The surface covered by the binder belongs to the tail assembly chaperone from an unclassified Weaselvirus, and it combines helices with exposed loops. It offers an exposed tryptophan, several leucines and a scattering of acidic side chains, so a binder needs both greasy and positively charged groups. The binder is a minibinder of 76 residues. Every complex described here is a computer model, and every statement about binding is a prediction from such models, not a measurement.

Target sequence: MTYTINPAQIRWEITRLAVLKPDFKYFDANNLEEWETCRYVDEVTGEGSCIVGQALMNLGVSKEDLSQYEDLGADQVIKELLNLSEKDKIFNGRTITWIREVQLQQDLNHTWAHAVHVANEAAK

Starting binder sequence: QKISKALAREVLRQLKKRPEETLKKILFVAEIVEKSPGGIPDAKSREQIRQVAYELGGRSEKALAKVVPEIIKELQ

Here is the predicted structure of the unmutated complex.
Amino acid sequence: MTYTINPAQIRWEITRLAVLKPDFKYFDANNLEEWETCRYVDEVTGEGSCIVGQALMNLGVSKEDLSQYEDLGADQVIKELLNLSEKDKIFNGRTITWIREVQLQQDLNHTWAHAVHVANEAAK
Amino acid sequence: QKISKALAREVLRQLKKRPEETLKKILFVAEIVEKSPGGIPDAKSREQIRQVAYELGGRSEKALAKVVPEIIKELQ
């Protein structure tokens, strides 16, 4: 249950994934309706599903640990999984917000490139 | 009929920490769900619930819509 992953590593991995599939839209790829929600872990394959889930699992987070946080936002998942101190939450605040913004844009069915762009703009 | 226990715990945690602000959000969601035919809010209402879900540490408007009635039962 203890990981040595920091939020900057998550941001870099999300960026890498978005560069690899810049036009990917999660809802289209999974035939989701607007009422449905992106998942961190794919229920059928057990692999990382949304961009945040893929990033976390690529960095070594187990599907068992990550599955406990379905329906929670990436900011809560990161704070819980990385067991961040209050100082680390403040120090990493902009990065955690960046990750949350990417998640929001993906959950609104924007492309991964657009999601990263919006998150980058919000971080200015 | 799955109720997200993780989301419920987070909402209760925020209710304990910021009771007035969080209660207003809970009641806002509850009213939308109650007024929605068949318990399924329209697209505009779902977007509003999604915004509230993000404010409460969640992600899913559907999950929040299911959790809120359970929170209200627990409060009374």
């Amino acid at each position: 249950m203890t990981y040595t992953i920091n939020p900057a590593q998550i941001r870099w991995e999300i960026t890498r994934l978005a560069v690899l599939k810049p036009d990917f839209k999660y809802f289209d790829a999974n035939n989701l309706e607007e009422w449905e929600t992106c998942r961190y872990v794919d229920e059928v394959t057990g692999e990382g599903s949304c961009i945040v889930g893929q990033a976390l699992m690529n960095l070594g987070v187990s599907k068992e640990d990550l599955s406990q946080y379905e329906d929670l936002g990436a900011d809560q998942v990161i704070k819980e999984l990385l067991n961040l101190s209050e100082k680390d939450k403040i120090f990493n605040g902009r990065t955690i917000t960046w990750i949350r913004e990417v998640q929001l844009q993906q959950d609104l069915n924007h492309t991964w490139a657009h999601a990263v762009h919006v998150a980058n703009e919000a971080a200015k | 009929q799955k109720i997200s226990k993780a989301l419920a715990r987070e909402v209760l945690r925020q209710l304990k920490k910021r009771p007035e602000e969080t209660l207003k959000k809970i009641l806002f969601v509850a009213e939308i769900v109650e007024k929605s035919p068949g318990g399924i809010p329209d697209a505009k209402s779902r977007e509003q619930i999604r915004q509230v879900a993000y404010e409460l540490g969640g992600r899913s408007e559907k999950a929040l819509a299911k959790v809120v009635p359970e929170i209200i039962k627990e409060l009374q």

In the starting model, the binder's first helix rests on the target's Leu72. Its third helix places Arg46 against Glu34 and Trp35, and Arg50 against Leu108. The loop from Gly57 to Ser60 runs along target residues Thr37 to Tyr40 and Asp71 to Gly73, and the fourth helix covers Trp35. Each step below changes the best design so far.

## Step 1: R59M

Scoring R59M suggests poorer binding to the target, so the starting design stays in place. Binder Arg59 sits in the loop before the fourth helix. It forms a salt bridge with target Asp107, packs among Thr37, Cys38, Tyr40, Asp71 and Gln103, and pairs backbone to backbone with Asp71. The model of the Met59 variant is too uncertain to show what replaces these contacts. Methionine carries no charge, so losing the partner for Asp107 is a likely reason.

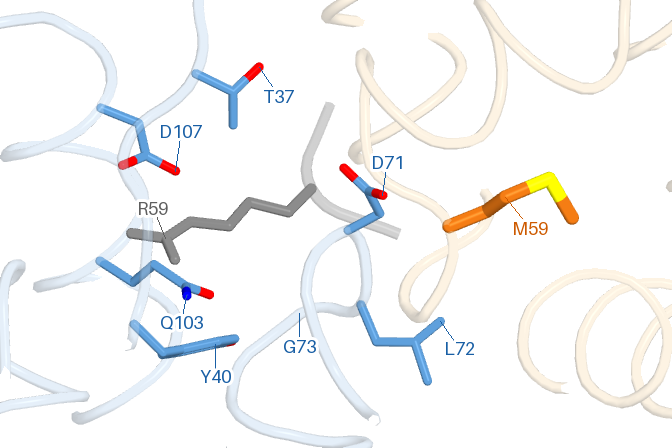
R59M, with the old side chain in gray, the new one in orange and target residues Thr37, Tyr40, Asp71, Leu72, Gly73, Gln103 and Asp107 in blue, the variant laid onto the earlier design's pose. The close-ups each come from a single predicted structure, whose polar contacts are dashed; the text counts only contacts that most of the models share.

## Step 2: P41K

Provided P41K is present, the binder's hold on the target is predicted to stay about the same, and the mutation is not carried forward. Pro41, in the loop before the third helix, packs on target Trp35, whereas Lys41 finds no steady partner. The whole pose shifts. Arg46 gives up Glu34 and Trp35, and Arg50 leaves Leu108 but hydrogen-bonds to the backbone of Trp35 and Asp107. Tyr54 now packs on Gln103. These new polar contacts may offset the lost ones.

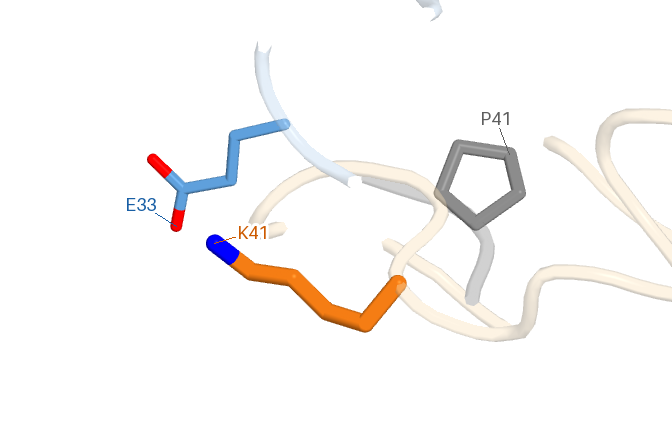
P41K with target residue Glu33, the old binder laid onto the new pose.

## Step 3: S60P

The mutation evaluated here is S60P. This binder is predicted to bind more weakly than the best design so far, which remains the starting design. Ser60 lies in the loop just before the fourth helix, where it hydrogen-bonds to target Thr37 and packs on it. No reliable placement emerges for Pro60, so its contacts cannot be read. Proline has no hydroxyl group, and the loss of serine's polar contact with Thr37 probably contributes.

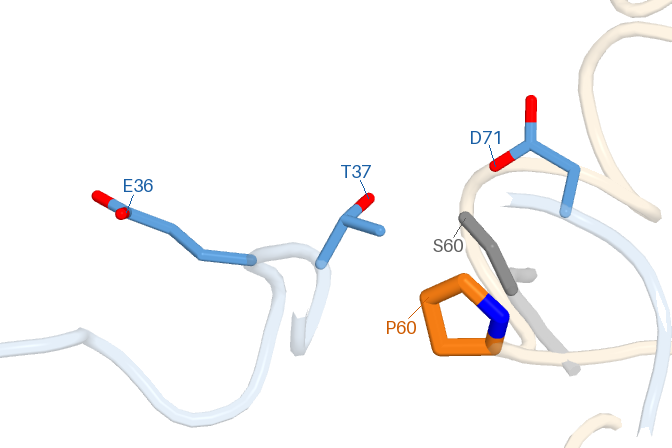
S60P with target residues Glu36, Thr37 and Asp71.

## Step 4: S4H

S4H appears inconsequential for predicted binding, and the starting design is kept. Ser4 lies in the loop ahead of the first helix, hydrogen-bonded to target Asp71 and packed on it. His4 keeps both contacts. Elsewhere, Arg50 trades its packing on Leu108 for a hydrogen bond to the backbone of Glu34. Both serine and histidine are polar, which may be why Asp71 accepts either one.

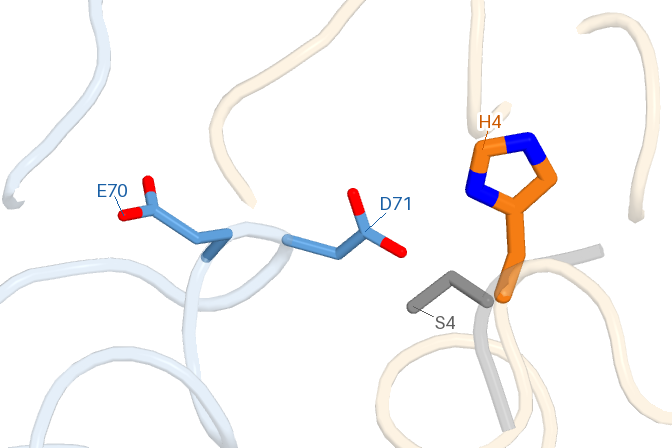
S4H with target residues Glu70 and Asp71.

## Step 5: R59E and S60T

Scoring R59E together with S60T suggests far poorer binding to the target, and neither mutation is kept. The neighboring loop residues Arg59 and Ser60 start with the contacts described above: the salt bridge to Asp107 for the arginine, the hydrogen bond to Thr37 for the serine. With both replaced, the modeled interface cannot be trusted in detail. Glu59 would bring a negative charge toward the negative Asp107, a plausible source of repulsion. The share owed to Thr60 cannot be separated.

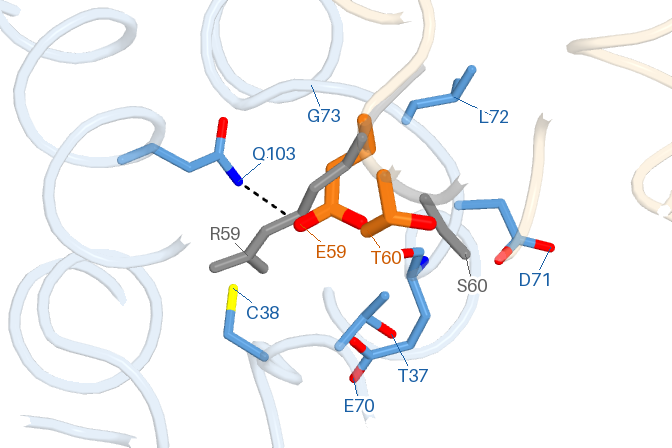
R59E and S60T with target residues Thr37, Cys38, Glu70, Asp71, Leu72, Gly73 and Gln103.

## Step 6: E10Q

Provided E10Q is present, the binder's hold on the target is predicted to tighten. The mutation is carried forward, giving a new best design so far. Residue 10 is on the first helix, facing the target helix that holds Gln76. Glu10 packs on Leu72 alone, while Gln10 packs on both Leu72 and Gln76. A neutral, polar side chain probably sits more comfortably beside another glutamine than a charged one does.

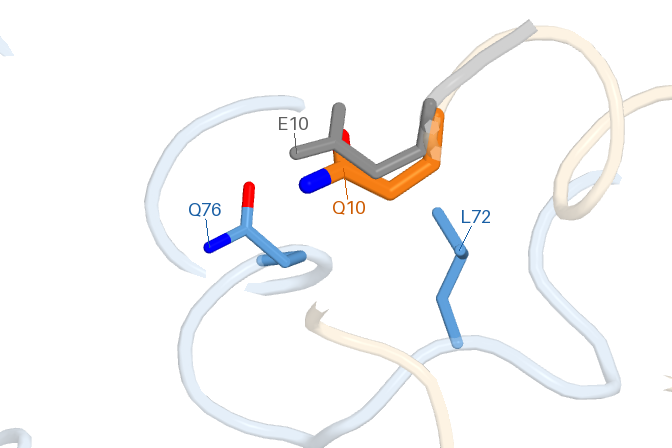
E10Q with target residues Leu72 and Gln76.

## Step 7: R59K

The mutation evaluated here is R59K. This binder is predicted to bind more weakly than the best design so far, so Arg59 is retained. Lys59 still pairs through its backbone with Asp71, and its side chain hydrogen-bonds to the backbone of Cys38 and Glu70. It packs on Cys38, Tyr40, Leu72 and Gln103, but the salt bridge to Asp107 is gone. Gly58 also loses its backbone hydrogen bond to Arg100. Positive charge alone therefore seems insufficient here; the missing pairing with Asp107 may matter most.

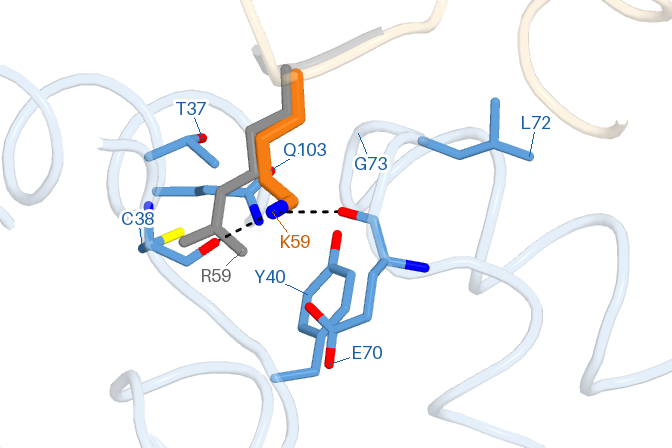
R59K with target residues Thr37, Cys38, Tyr40, Glu70, Leu72, Gly73 and Gln103.

## Step 8: R18N and G58I

R18N and G58I together appear strongly beneficial to predicted binding, and both are carried forward. Residue 18, in a loop after the first helix, has no steady contact with the target as either arginine or asparagine. Residue 58 is in the contact loop. Ile58 keeps the backbone hydrogen bond to Arg100 but loses the backbone pairing with Gly73. Nearby, Arg50 gains packing on Leu104, and Arg59 gains packing on Leu72 and a backbone hydrogen bond to Arg100. Ser4 loses its contacts with Asp71. The two mutations were not tested apart, so the large gain cannot be assigned to either, and the contacts explain it only in part.

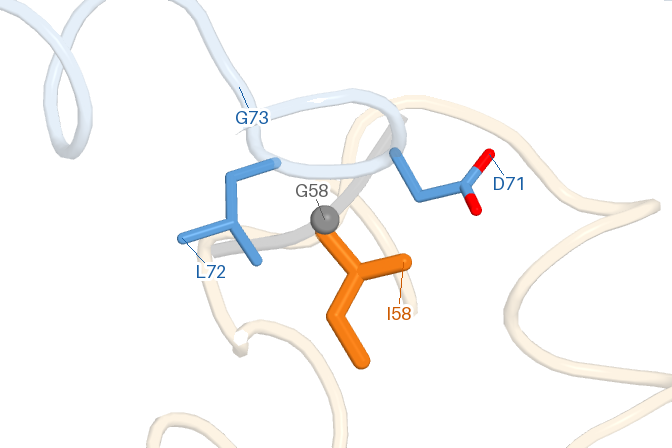
G58I with target residues Asp71, Leu72 and Gly73.

## Step 9: S4Y and I58K

Scoring S4Y together with I58K suggests far poorer binding to the target, and the best design so far is unchanged. Before the change, Ser4 only grazes Glu70 and Asp71, and Ile58 holds Arg100 through its backbone. Neither Tyr4 nor Lys58 can be placed with confidence. Lys58 would put a positive charge near the positive Arg100, which may be unfavorable, though the bulky Tyr4 could be equally to blame.

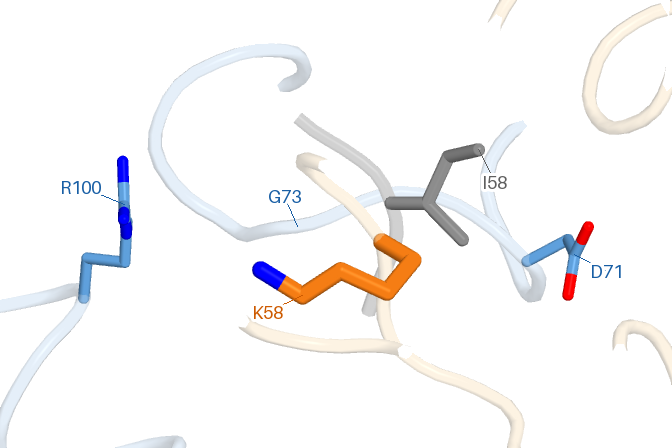
I58K with target residues Asp71, Gly73 and Arg100.

## Step 10: A63I

Provided A63I is present, the binder's hold on the target is predicted to tighten, and the mutation joins the best design so far. Residue 63 is on the fourth helix and packs on target Asp71 as either alanine or isoleucine. Around it, Ser4 regains a hydrogen bond to Asp71, and Gln10 gains one to Gln76, while Arg59 no longer packs on Asp71. The larger isoleucine probably fills space that alanine leaves open.

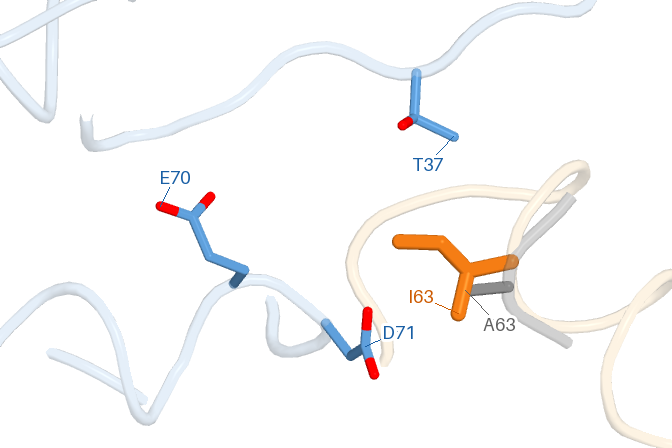
A63I with target residues Thr37, Glu70 and Asp71.

## Step 11: A6I and R59D

The mutations evaluated here are A6I and R59D. This binder is predicted to bind far more weakly than the best design so far, and both are dropped. Ala6, on the first helix, packs on target Tyr69 and Leu72. Arg59 packs on Cys38, Tyr40, Leu72 and Gln103, holds Asp71 and Arg100 through its backbone, and bridges to Asp107. The variant's contacts are too uncertain to interpret. Asp59 would face Asp107 with a like charge, a probable penalty, but Ile6 may also contribute.

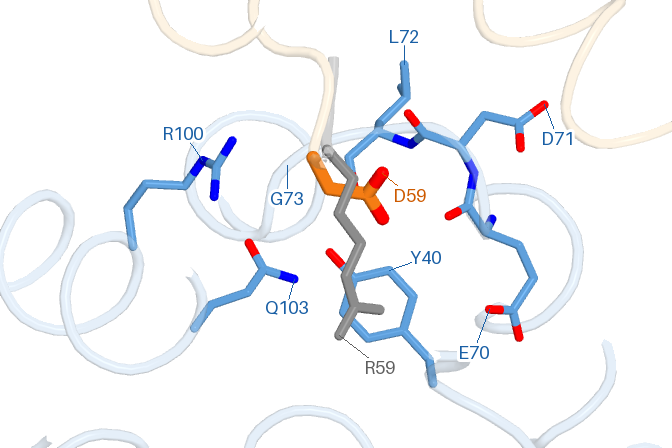
R59D with target residues Tyr40, Glu70, Asp71, Leu72, Gly73, Arg100 and Gln103, the variant laid onto the earlier design's pose.

## Step 12: S4H and K62H

S4H and K62H together appear detrimental to predicted binding, and neither is kept. His4 merely grazes Asp71, where Ser4 had a hydrogen bond. Lys62, on the fourth helix, hydrogen-bonds to the backbone of Glu34 and Glu36 and packs on Trp35 and Thr37; His62 retains only Trp35. Ile63 picks up Thr37. Histidine is shorter than lysine and may not reach the same partners. S4H alone made little difference in the starting design, which hints at residue 62 without proving it.

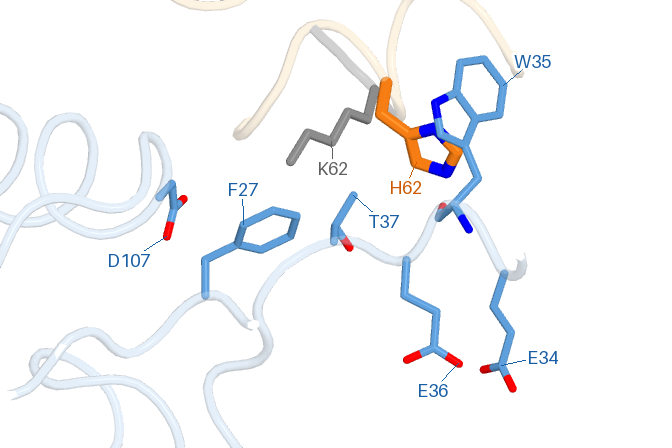
K62H with target residues Phe27, Glu34, Trp35, Glu36, Thr37 and Asp107.

## Step 13: R9D and R50Q

Scoring R9D together with R50Q suggests poorer binding to the target, so both arginines stay. Arg9, on the first helix, has only a glancing contact with Tyr69, and Asp9 has none that lasts. Arg50, on the third helix, packs on Leu104 and Leu108, while Gln50 reaches Leu104 alone. Gln10 also loses its hydrogen bond to Gln76, and Glu61 its packing on Trp35. Glutamine's shorter side chain may explain the lost leucine, but the two mutations remain entangled.

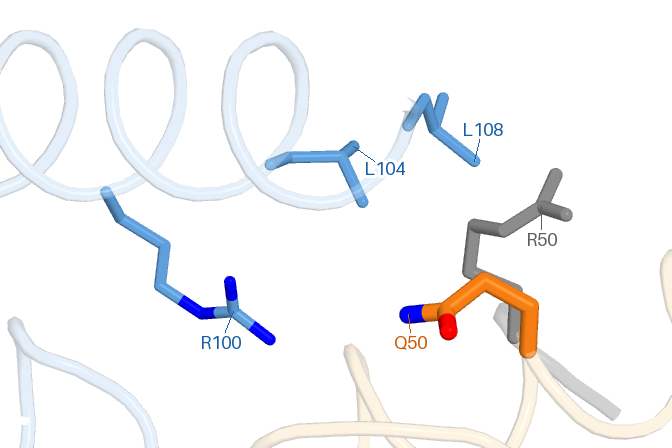
R50Q with target residues Arg100, Leu104 and Leu108.

## Step 14: R50E

Provided R50E is present, the binder's hold on the target is predicted to loosen, and Arg50 stays. This time the position is changed alone. Glu50, like Gln50, packs on Leu104 but not Leu108. Gln10 again loses its hydrogen bond to Gln76, and Ile40 and Pro41 come away from Trp35. A side chain shorter than arginine seems unable to cover both leucines.

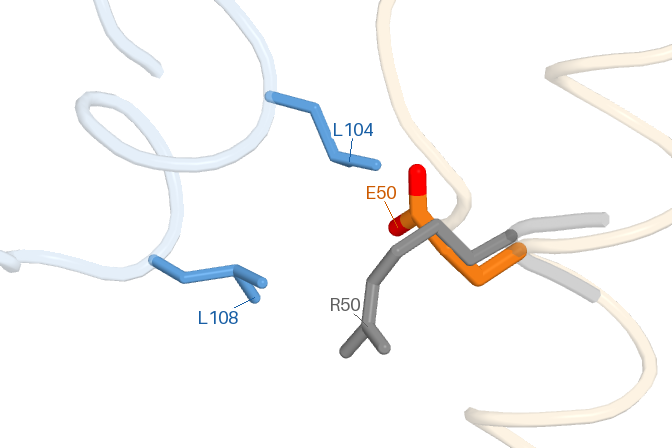
R50E with target residues Leu104 and Leu108.

## Step 15: R46Q and I58R

The mutations evaluated here are R46Q and I58R. This binder is predicted to bind far more weakly than the best design so far, and neither is adopted. Arg46, on the third helix, forms a salt bridge with Glu34 and packs on Trp35; Ile58 holds Arg100 through its backbone. The new side chains have no dependable placement. Gln46 lacks the charge to pair with Glu34, which may account for some of the loss, but Arg58 could account for as much.

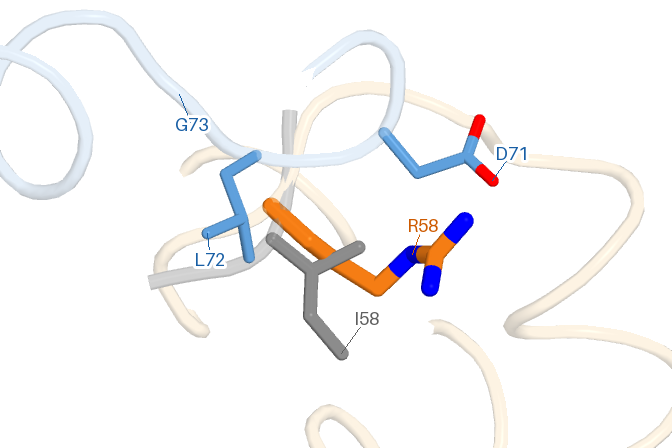
I58R with target residues Asp71, Leu72 and Gly73.

## Step 16: S60F

S60F appears strongly detrimental to predicted binding, and Ser60 is retained. In the current model Ser60 only brushes Thr37, whereas Phe60 packs on Thr37, Cys38 and Asp107. Despite these additions, other contacts disappear: Gln10 to Gln76, the Arg59 backbone to Arg100, and Lys62 to the backbone of Glu34. The large aromatic ring probably crowds the loop and disturbs its neighbors.

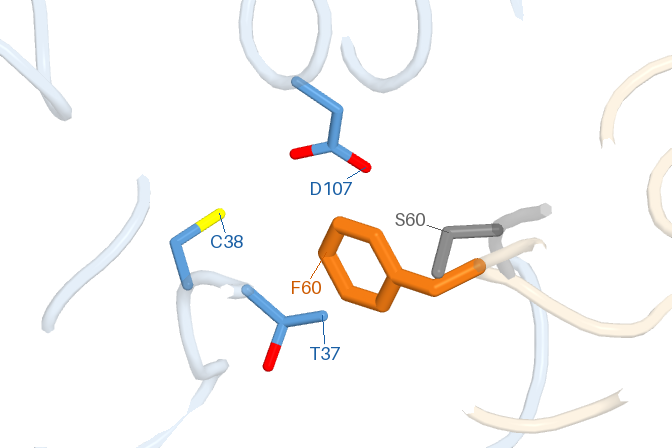
S60F with target residues Thr37, Cys38 and Asp107.

## The final design and what the target favors

The best design overall is the one reached at step 10, carrying E10Q, R18N, G58I and A63I. It is predicted to bind far better than the starting design.

Final binder sequence: QKISKALARQVLRQLKKNPEETLKKILFVAEIVEKSPGGIPDAKSREQIRQVAYELGIRSEKILAKVVPEIIKELQ

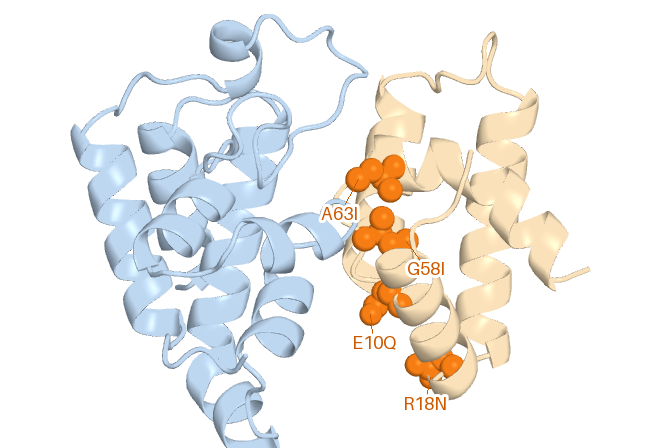
The whole final complex, with the target in pale blue, the binder in pale orange and the side chains that differ from the start as orange spheres.

The predictions favor arginine at binder position 59 above all. It pairs with Asp107 while packing among Cys38, Tyr40, Leu72 and Gln103. Neutral methionine and even lysine score worse, and both acidic replacements, though tested with partners, score far worse.

Position 50 also favors arginine, long enough to cover Leu104 and Leu108. Glutamate alone is predicted to weaken binding, and glutamine does so alongside R9D. Arg46, facing Glu34 and Trp35, and Lys62, reaching the backbone beside Trp35, look worth keeping, but each was changed only in company.

Position 60 favors a small, polar serine; proline and phenylalanine both score worse there. Position 10 favors a neutral, polar glutamine beside Gln76, and position 63 favors a bulkier, greasy isoleucine over alanine. Isoleucine at 58 belongs to the most successful pair, although R18N came with it. Lysine and arginine at 58 appear only in much weaker pairs, so positive charge there is best avoided, tentatively.

Some positions look more forgiving. In the starting design, Ser4 tolerates histidine and Pro41 tolerates lysine with little predicted change. Overall, this surface seems to want positive charge opposite Asp107 and Glu34, long side chains over the leucines, and a compact loop between them. New contacts alone are a poor guide if they disturb that arrangement.